User: The target is a DUF4258 domain-containing protein from Actinomycetes: MCRTLVAGVEWTRSADKHGVPREDALYAMMHADVSSEIDGEPGEQTIVYVGHPHGQTERYLEVIAAHRPPRTIVIFHVMPLTGQFRYLLHEGEAQ

The starting antibody Fv is: VH: QVQLVQSGAEVKKPGASVKVSCKAFGYTFTNRPIHWVRQAPGQGLEWVGWINPGNGRTNYAQKFQGRVTMTRDTSISTAYMELSRLRSDDTAVYYCARGPSPPYNYRIWGQGTMVTVSS VL: DIQMTQSPSSVSASVGDRVTIACRASESVLELLNWYQQRPGKAPQLLIYAADNLQSGVPSRFSGSGSGTDFTLTINSLQPEDFATYYCQQAFFYPRTFGGGTKLEIK

Here is the predicted structure of the unmutated complex.
């Protein structure tokens, strides 16, 4: 199967390993309900996105991407939402 | 071919300073940070810090704050790590590594520079 | 800082054996866990990235598994060239931290 490329978006093997279609990961990233910056490398910004794979589901994905200037995005982690990031959906809530 | 080549071994006395070089080949030097990792004889790996060669910014492990200085010379694609006020427990092999690419693994390492601190 | 605990610290095994090395993180690091092999007198070399992805050129007898806090490296059918020290490294938190290492000796 040929890799699907969107301009400026690159995918590592680790991004594919959980069987999430790339279109679903892109949708979740672009329409994320929440996002948070996490540790990356100097000269780039690494962000976790929590969003739905499409507009007709309550399922969540977690997508981690490194944003490398000027216009490269490297997606390196995609899977169904885990407990590790579920807290982002509740950020700001009282106890 | 991407490669990091380090300066040769150094023998120093306690209280002295050492400056190790790391020359980059085969990629645009300013595009990736350079990390420094050391390994005392028979011991594990310990992160010292990084330098961003594009702007010269640095980040050092707290244990080395005040004793380490990382610099670079972009005209010769070379990074440097200087460690001052050396003590015997600074004896180690010092590696440079090109900053990890996502998912943040170190693929490219220098060959290492042995620094021996003895009285 | 995230503490990475490897076990065992050393192991002796024979050619052809299966060896398993464990790595535990003090907090979840997702699947962002790398394994390195270091042969005597050489720099570390990347073996496995993101828990279970084999680096290009690494023999298929190596495999990794785990997520969260508990990870393993497995060597199936141990070969003479596999005697080395193995390190895990977490890549989720900064600073990136390494395990204490596991020395594999061929007996």
């Amino acid at each position: 199967m040929c890799r699907t490329l969107v301009a400026g978006v690159e995918w590592t093997r680790s991004a594919d390993k959980h069987g999430v279609p790339r279109e679903d990961a892109l949708y979740a990233m672009m329409h994320a309900d929440v996002s948070s910056e996490i540790d990356g490398e100097p000269g780039e910004q690494t962000i976790v996105y929590v969003g739905h794979p499409h507009g007709q589901t309550e399922r969540y994905l977690e997508v981690i991407a490194a944003h490398r200037p000027p216009r490269t995005i490297v997606i390196f982690h995609v899977m169904p939402l885990t407990g590790q990031f579920r807290y982002l959906l509740h950020e700001g809530e009282a106890q | 071919q991407v490669q990091l080549v380090q300066s040769g071994a150094e023998v120093k006395k306690p209280g002295a300073s050492v400056k190790v070089s790391c020359k980059a080949f085969g990629y645009t030097f300013t595009n990736r940070p350079i990390h420094w990792v050391r390994q005392a004889p028979g011991q594990g790996l310990e992160w010292v810090g990084w330098i961003n060669p594009g702007n010269g910014r640095t980040n050092y492990a707290q244990k080395f704050q005040g004793r380490v200085t990382m610099t670079r010379d972009t005209s010769i694609s070379t990074a440097y790590m200087e460690l001052s006020r050396l003590r015997s427990d600074d004896t180690a092999v010092y590696y440079c590594a090109r900053g990890p690419s996502p998912p943040y693994n170190y693929r490219i390492w220098g060959q290492g520079t042995m620094v021996t601190v003895s009285s | 800082d995230i503490q990475m605990t490897q076990s065992p610290s050393s192991v002796s095994a024979s050619v052809g054996d299966r060896v398993t090395i464990a790595c535990r993180a003090s907090e979840s690091v997702l699947e962002l866990l790398n394994w390195y092999q270091q042969r005597p007198g050489k720099a570390p070399q990347l073996l496995i990235y993101a828990a279970d992805n084999l680096q290009s050129g690494v023999p298929s007898r190596f495999s990794g598994s785990g997520s969260g806090t508990d990870f393993t490296l497995t060597i199936n059918s141990l070969q003479p060239e596999d005697f080395a020290t193995y390190y895990c490294q977490q890549a989720f938190f900064y600073p990136r931290t390494f395990g204490g290492g596991t020395k594999l000796e061929i007996k």

Where does it sit?

Model: The heavy chain covers the target's Gly40 to Glu44 loop and reaches Phe76 on a strand. The light chain meets target Lys17, His18, Ile38, Phe76, Gln84 and Phe85. Every structure and binding verdict here comes from prediction, not measurement. Numbering is sequential along each chain, and antibody residues are marked heavy or light.

User: Light Leu32, which rests against target Phe76, goes to Val. Is predicted binding up, down or flat?

Model: Down. The mutant has no reliable pose, so the contacts cannot say why. The starting design remains the incumbent, the best so far and the base for each new mutant.

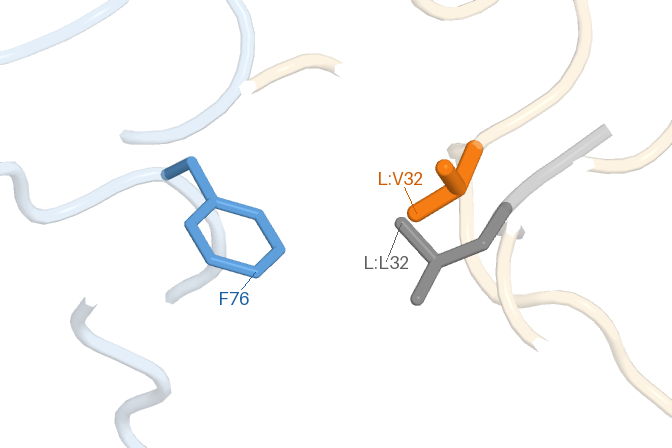
Light Leu32 to Val beside target Phe76, with the old side chain gray, the new one orange and target residues blue. Each close-up shows one of several predicted models, with close polar atoms joined by dashes; the text goes by what most predictions agree on, which may be fewer bonds.

User: Heavy Asn52 grazes target Pro42 and Gly43, and light Leu30 lies against target Gln84 and Phe85. If we make heavy Asn52 to Tyr and light Leu30 to Ile, do we lose affinity?

Model: No, a large gain is predicted, and this becomes the incumbent. The tyrosine settles onto target Pro42 and Gly43, while the isoleucine adds target His77. Fuller packing probably helps, though neither substitution can take the credit alone.

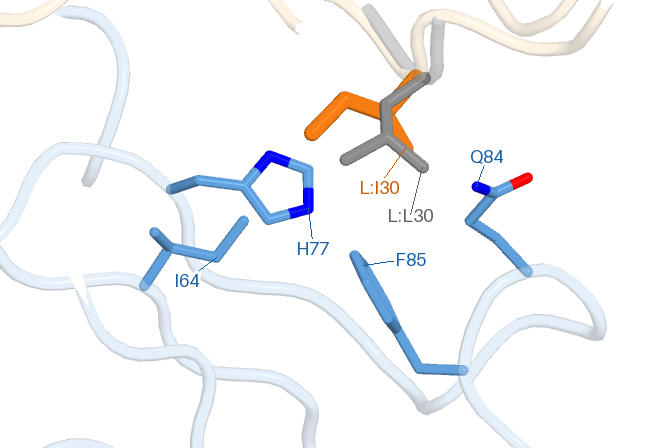
Light Leu30 to Ile with target Ile64, His77, Gln84 and Phe85.

User: Heavy Pro103 skims target Ser14 and Phe76, and light Ser28 hydrogen-bonds to target Gln84. How would you categorise heavy Pro103 to Asn with light Ser28 to Asn?

Model: Strongly affinity-reducing, by prediction. No dependable pose emerges. Losing proline may loosen heavy CDR3, but the two effects cannot be separated.

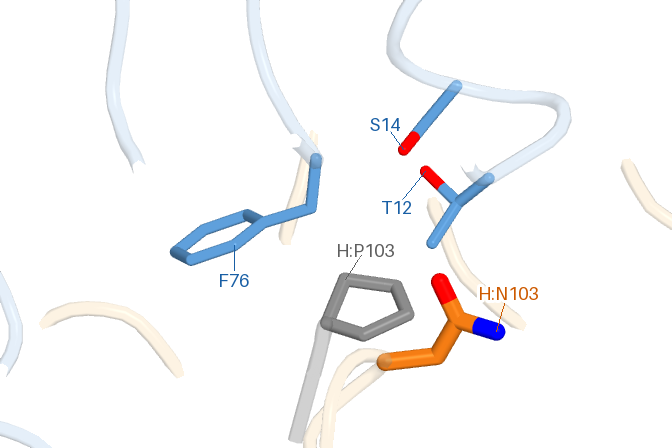
Heavy Pro103 to Asn with target Thr12, Ser14 and Phe76.

User: Heavy His35 hydrogen-bonds to target Glu41, and light Ala51 just reaches target Lys17. Briefly, how do heavy His35 to Asn and light Ala51 to Trp change binding?

Model: They sharply erode predicted binding. The asparagine makes no lasting contact, the tryptophan presses on target Ser14 and Lys17, and the pose shifts. The lost bond, the added bulk or both may unseat the antibody.

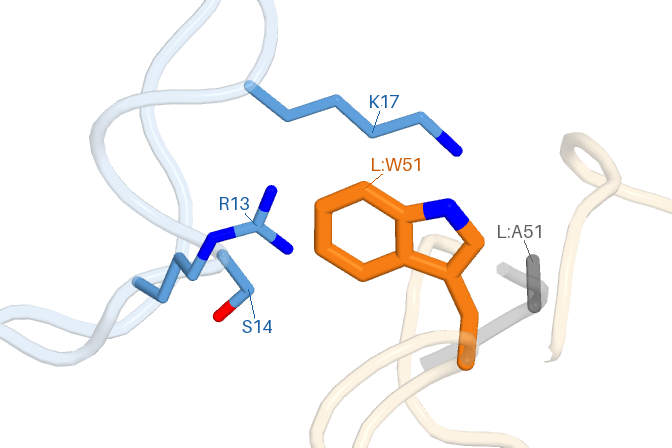
Light Ala51 to Trp with target Arg13, Ser14 and Lys17.

User: Light Ala50 brushes target Ser14 and Lys17. Is binding lost with light Ala50 to Gly?

Model: Yes, modelled binding declines. Glycine keeps no consistent contact, so the methyl group may help seat this loop.

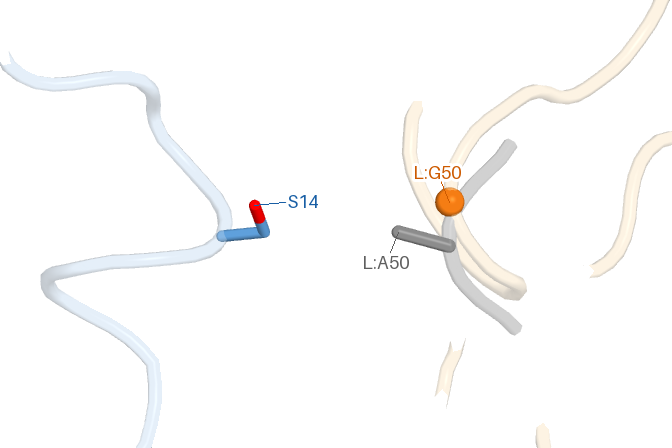
Light Ala50 to Gly near target Ser14.

User: Now pair light Ala50 to Gly with light Tyr49 to Gln, at a framework position that grazes target Arg13. Up, down or flat?

Model: About flat in the prediction, so the incumbent stays. The glutamine has no stable partner, and the glycine skims target Lys17. Any need for that methyl group seems to depend on context, in a way the contacts don't explain.

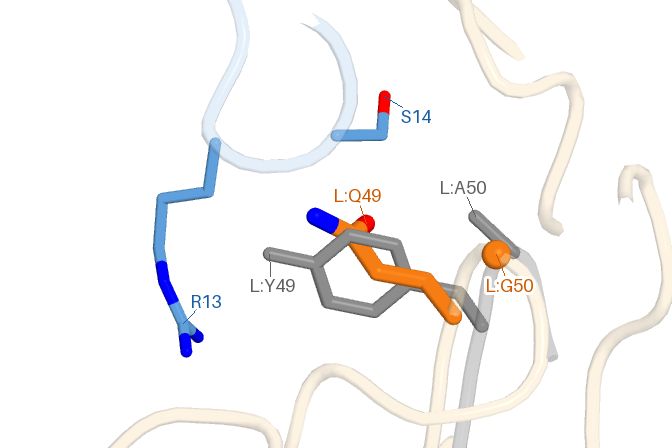
Light Ala50 to Gly and light Tyr49 to Gln with target Arg13 and Ser14.

User: Heavy Trp50 lies against target Pro42. If we make heavy Trp50 to Arg, do we lose affinity?

Model: Yes, predicted affinity falls steeply, and the pose becomes uncertain. Aromatic faces suit proline rings, and a flexible, charged arginine is probably a poor replacement.

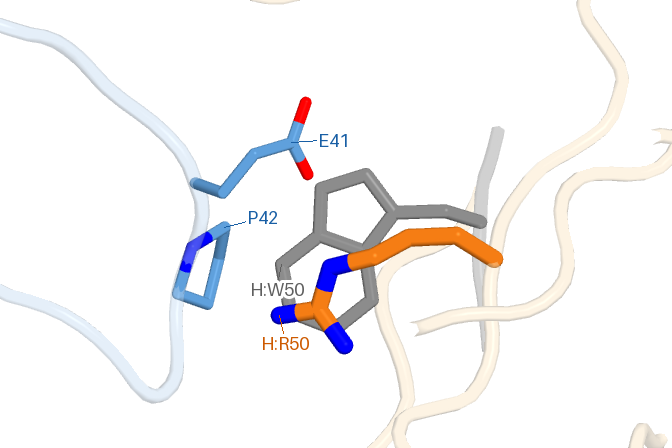
Heavy Trp50 to Arg with target Glu41 and Pro42.

User: Light Asn53 leans on target Arg13. Is light Asn53 to Glu affinity-enhancing, reducing or neutral?

Model: Affinity-enhancing, as computed, and it joins the incumbent. Glutamate keeps the packing and adds a salt bridge to that helix arginine, the likely source of the gain.

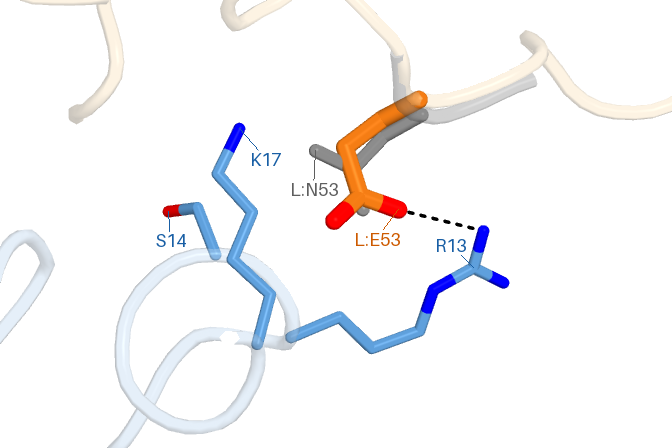
Light Asn53 to Glu with target Arg13, Ser14 and Lys17.

User: Heavy Pro100 sits against target Glu41. What does heavy Pro100 to Asp do?

Model: It boosts predicted binding and is carried forward. The aspartate hardly reaches target Glu41, so direct contact doesn't explain it. Heavy Pro103 gains target Thr12, while heavy Tyr104 loses packing against target Glu44 and Phe76, suggesting that heavy CDR3 resettles.

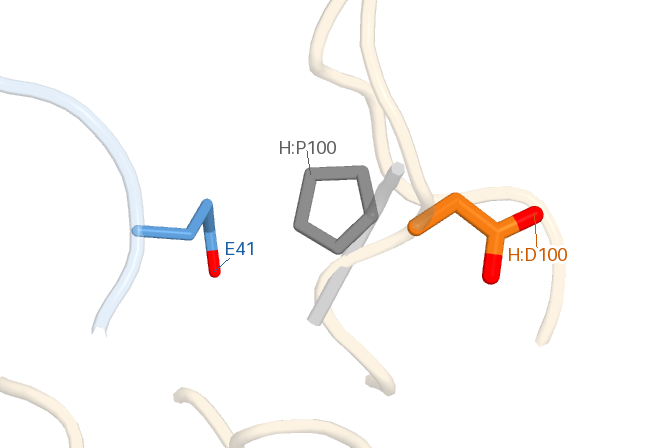
Heavy Pro100 to Asp beside target Glu41.

User: Light Ser28 hydrogen-bonds to target Gln84, and light Phe92 nestles against target Ile38 and Phe85. Is binding lost with light Ser28 to Gly and light Phe92 to Val?

Model: Yes, it is expected to decline. Glycine keeps only a backbone bond to target Gln84, and valine merely brushes target Asp39. Valine may be too short for the hydrophobic patch, though the serine's lost bond could also matter.

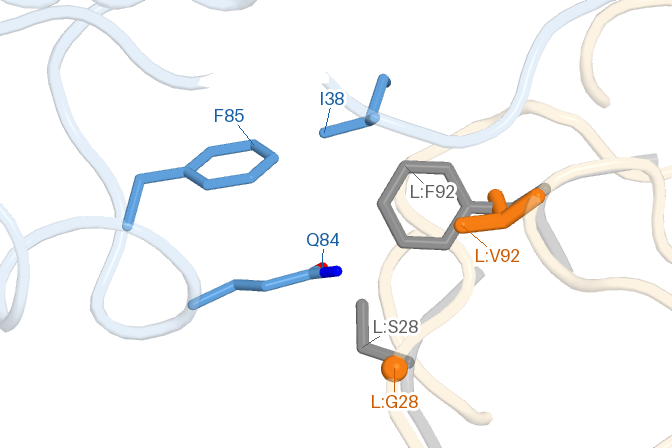
Light Phe92 to Val and light Ser28 to Gly with target Ile38, Gln84 and Phe85.

User: Heavy Pro33 contacts target Glu41 and Pro42, while light Phe93 has no regular partner. Up, down or flat after heavy Pro33 to Ala and light Phe93 to Lys?

Model: Up, by prediction, and both enter the incumbent. Alanine retains target Pro42, and lysine just reaches target Asp39, although light Arg96 loses its salt bridge to target Glu41. A positive charge may suit this acidic loop, but neither substitution is tested alone.

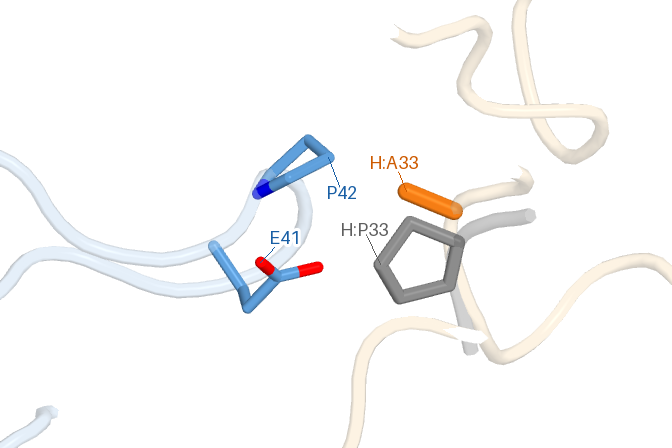
Heavy Pro33 to Ala with target Glu41 and Pro42.

User: Heavy Tyr104 covers target Gly40, Glu41 and Glu44, and hydrogen-bonds to target Glu44 and Thr46. Does heavy Tyr104 to Asn cost affinity?

Model: No, predicted affinity is roughly kept, and the incumbent stands. Asparagine hydrogen-bonds to target Glu41, while heavy Ser101 picks up target Glu41, Glu44 and Arg68, perhaps compensating for the ring.

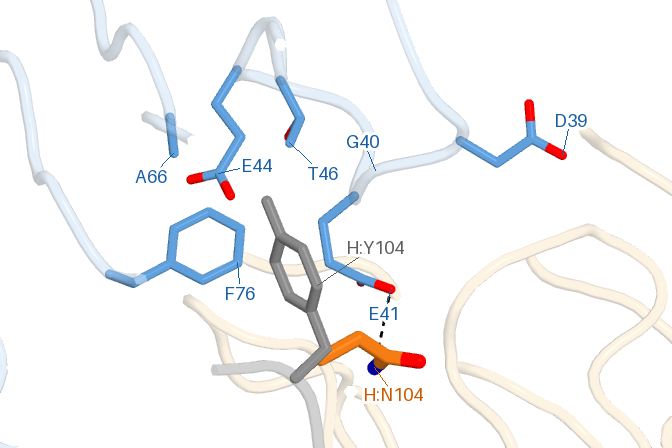
Heavy Tyr104 to Asn with target residues including Gly40, Glu41, Glu44 and Thr46.

User: Light Glu31 forms a salt bridge with target Lys17 and a hydrogen bond with target His18, and light Glu53 pairs with target Arg13. Categorise light Glu31 to Asn with light Glu53 to Tyr.

Model: Affinity-reducing in the model. Asparagine only grazes target His77. Tyrosine lies along target Arg13 and Ser14 and bonds to the arginine's backbone, which probably cannot make up for the lost charge pairing.

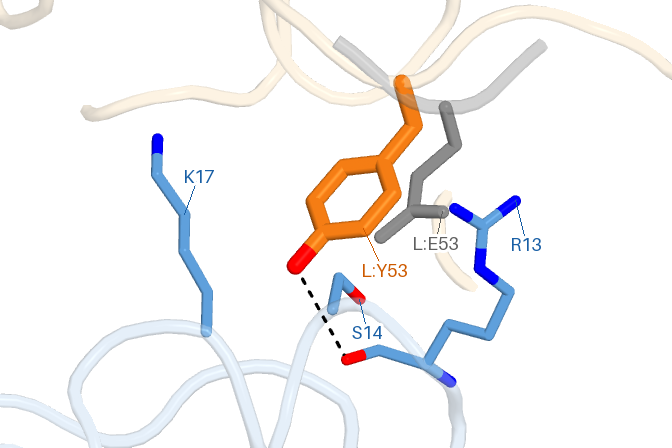
Light Glu53 to Tyr with target Arg13, Ser14 and Lys17.

User: Heavy Tyr52 covers target Pro42 and Gly43, and light Tyr94 hydrogen-bonds along target Asp39, Gly40 and Glu41. How do heavy Tyr52 to His and light Tyr94 to Arg change binding?

Model: They erode computed binding. Histidine holds only target Pro42. Arginine gains a salt bridge to target Asp39 but lets go of target Gly40 and Glu41. Broad coverage by one or both tyrosines may be worth more than the new charge pair.

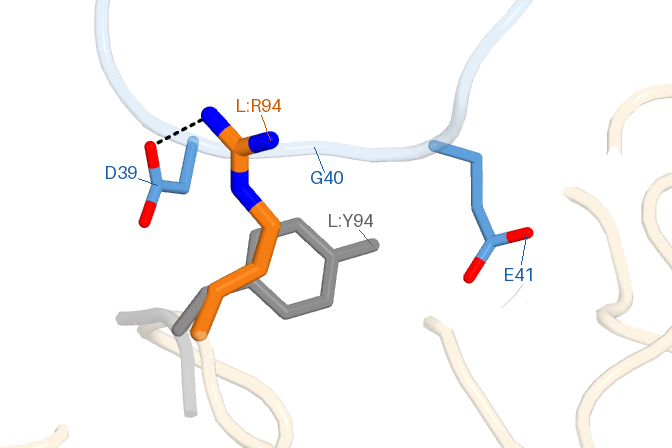
Light Tyr94 to Arg with target Asp39, Gly40 and Glu41.

User: Heavy Ala33 touches target Pro42, and light Ala50 has a backbone hydrogen bond to target Lys17. Is binding lost with heavy Ala33 to Trp and light Ala50 to Asp?

Model: Yes, predicted binding declines greatly. Yet tryptophan spreads over target Glu41, Pro42 and Glu44, and aspartate bonds to target Ser14 and Lys17. Heavy Pro103, heavy Tyr104 and light Tyr94 each lose a contact, so crowding or the cost of burying a charge may outweigh the additions.

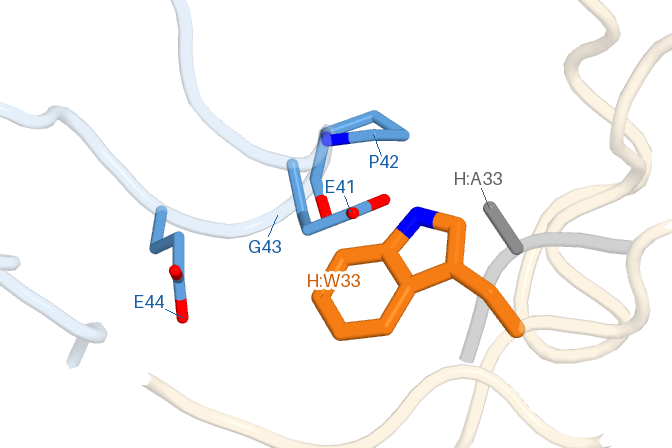
Heavy Ala33 to Trp with target Glu41, Pro42, Gly43 and Glu44.

User: Heavy Tyr104 spans the target's Glu41 loop, and light Ser28 bonds to target Gln84. Up, down or flat after heavy Tyr104 to Leu and light Ser28 to Asp?

Model: Essentially flat, as modelled, so neither is kept. Leucine rests on target Glu41, and aspartate holds target Gln84 through packing and a backbone bond. Heavy Ser101 again gains contacts, which may be why the tyrosine is replaceable.

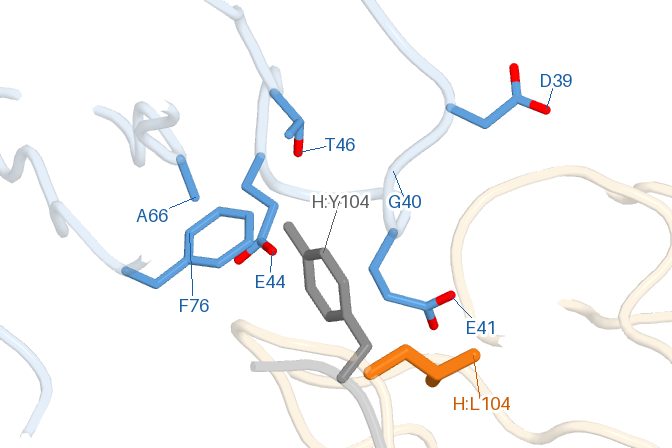
Heavy Tyr104 to Leu with target residues including Gly40, Glu41, Glu44 and Thr46.

User: Heavy Tyr52 lies over target Pro42 and Gly43, and light Glu53 bridges to target Arg13. If we make heavy Tyr52 to Asp and light Glu53 to Thr, do we lose affinity?

Model: Yes, expected affinity falls. Aspartate keeps just target Pro42, and threonine only skims target Arg13 and Lys17. Reduced packing and the missing salt bridge are both plausible causes.

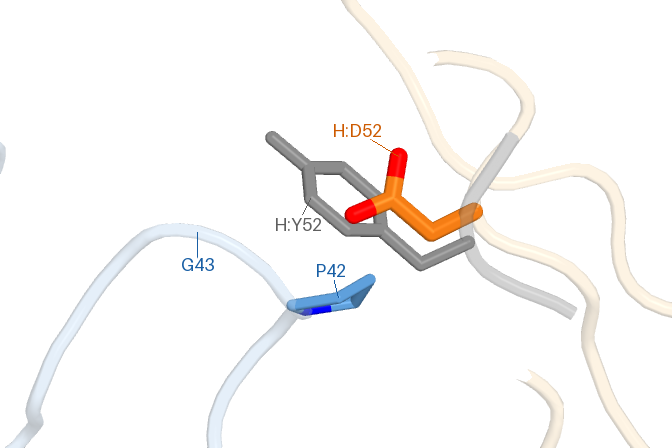
Heavy Tyr52 to Asp with target Pro42 and Gly43.

User: Heavy Trp50 meets target Pro42, and light Leu32 meets target Phe76. Which category fits heavy Trp50 to Tyr with light Leu32 to Asp?

Model: Roughly affinity-neutral by prediction, leaving the incumbent in place. Tyrosine still sits on target Pro42, suggesting that another aromatic ring can serve. Aspartate scarcely reaches target Phe76, and the contacts don't explain why this pair is tolerated when valine alone at light 32 is not.

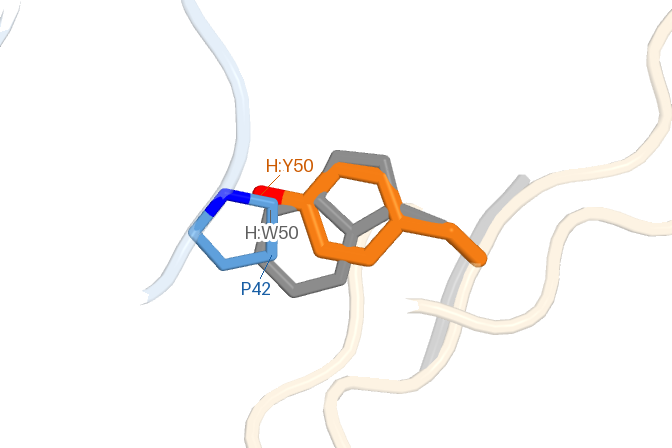
Heavy Trp50 to Tyr beside target Pro42.

User: Which design is best overall?

Model: The one carrying heavy Pro33 to Ala, Asn52 to Tyr and Pro100 to Asp, with light Leu30 to Ile, Asn53 to Glu and Phe93 to Lys. Its predicted binding is far better than the start's, and its interface is modelled with confidence.

Its sequence is: VH: QVQLVQSGAEVKKPGASVKVSCKAFGYTFTNRAIHWVRQAPGQGLEWVGWIYPGNGRTNYAQKFQGRVTMTRDTSISTAYMELSRLRSDDTAVYYCARGDSPPYNYRIWGQGTMVTVSS VL: DIQMTQSPSSVSASVGDRVTIACRASESVIELLNWYQQRPGKAPQLLIYAADELQSGVPSRFSGSGSGTDFTLTINSLQPEDFATYYCQQAFKYPRTFGGGTKLEIK

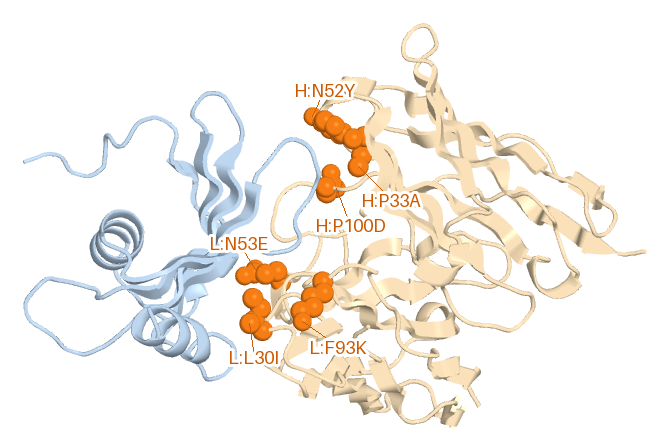
The whole final complex, with the target pale blue, the binder pale orange and side chains that differ from the start as orange spheres.

User: What does this target want from a binder?

Model: The predictions favor acidic side chains facing its basic helix: light Glu53 for target Arg13, and light Glu31 and Asp52 for target Lys17. They favor aromatic rings at heavy 50 and 52 around target Pro42, with hydrogen bonds from heavy His35 and light Tyr94 to target Glu41. Hydrophobic light Ile30, Leu32 and Phe92 cover the patch formed by target Ile38, Phe76, His77 and Phe85. In heavy CDR3, Asp100 is preferred to proline, Pro103 seems worth keeping, and position 104 accepts Asn or Leu.

They disfavor arginine at heavy 50 and valine at light 32. Less certainly, because the evidence comes from paired substitutions, they also disfavor tryptophan at heavy 33 or light 51, shrinking light Phe92, and removing the acids that face the helix.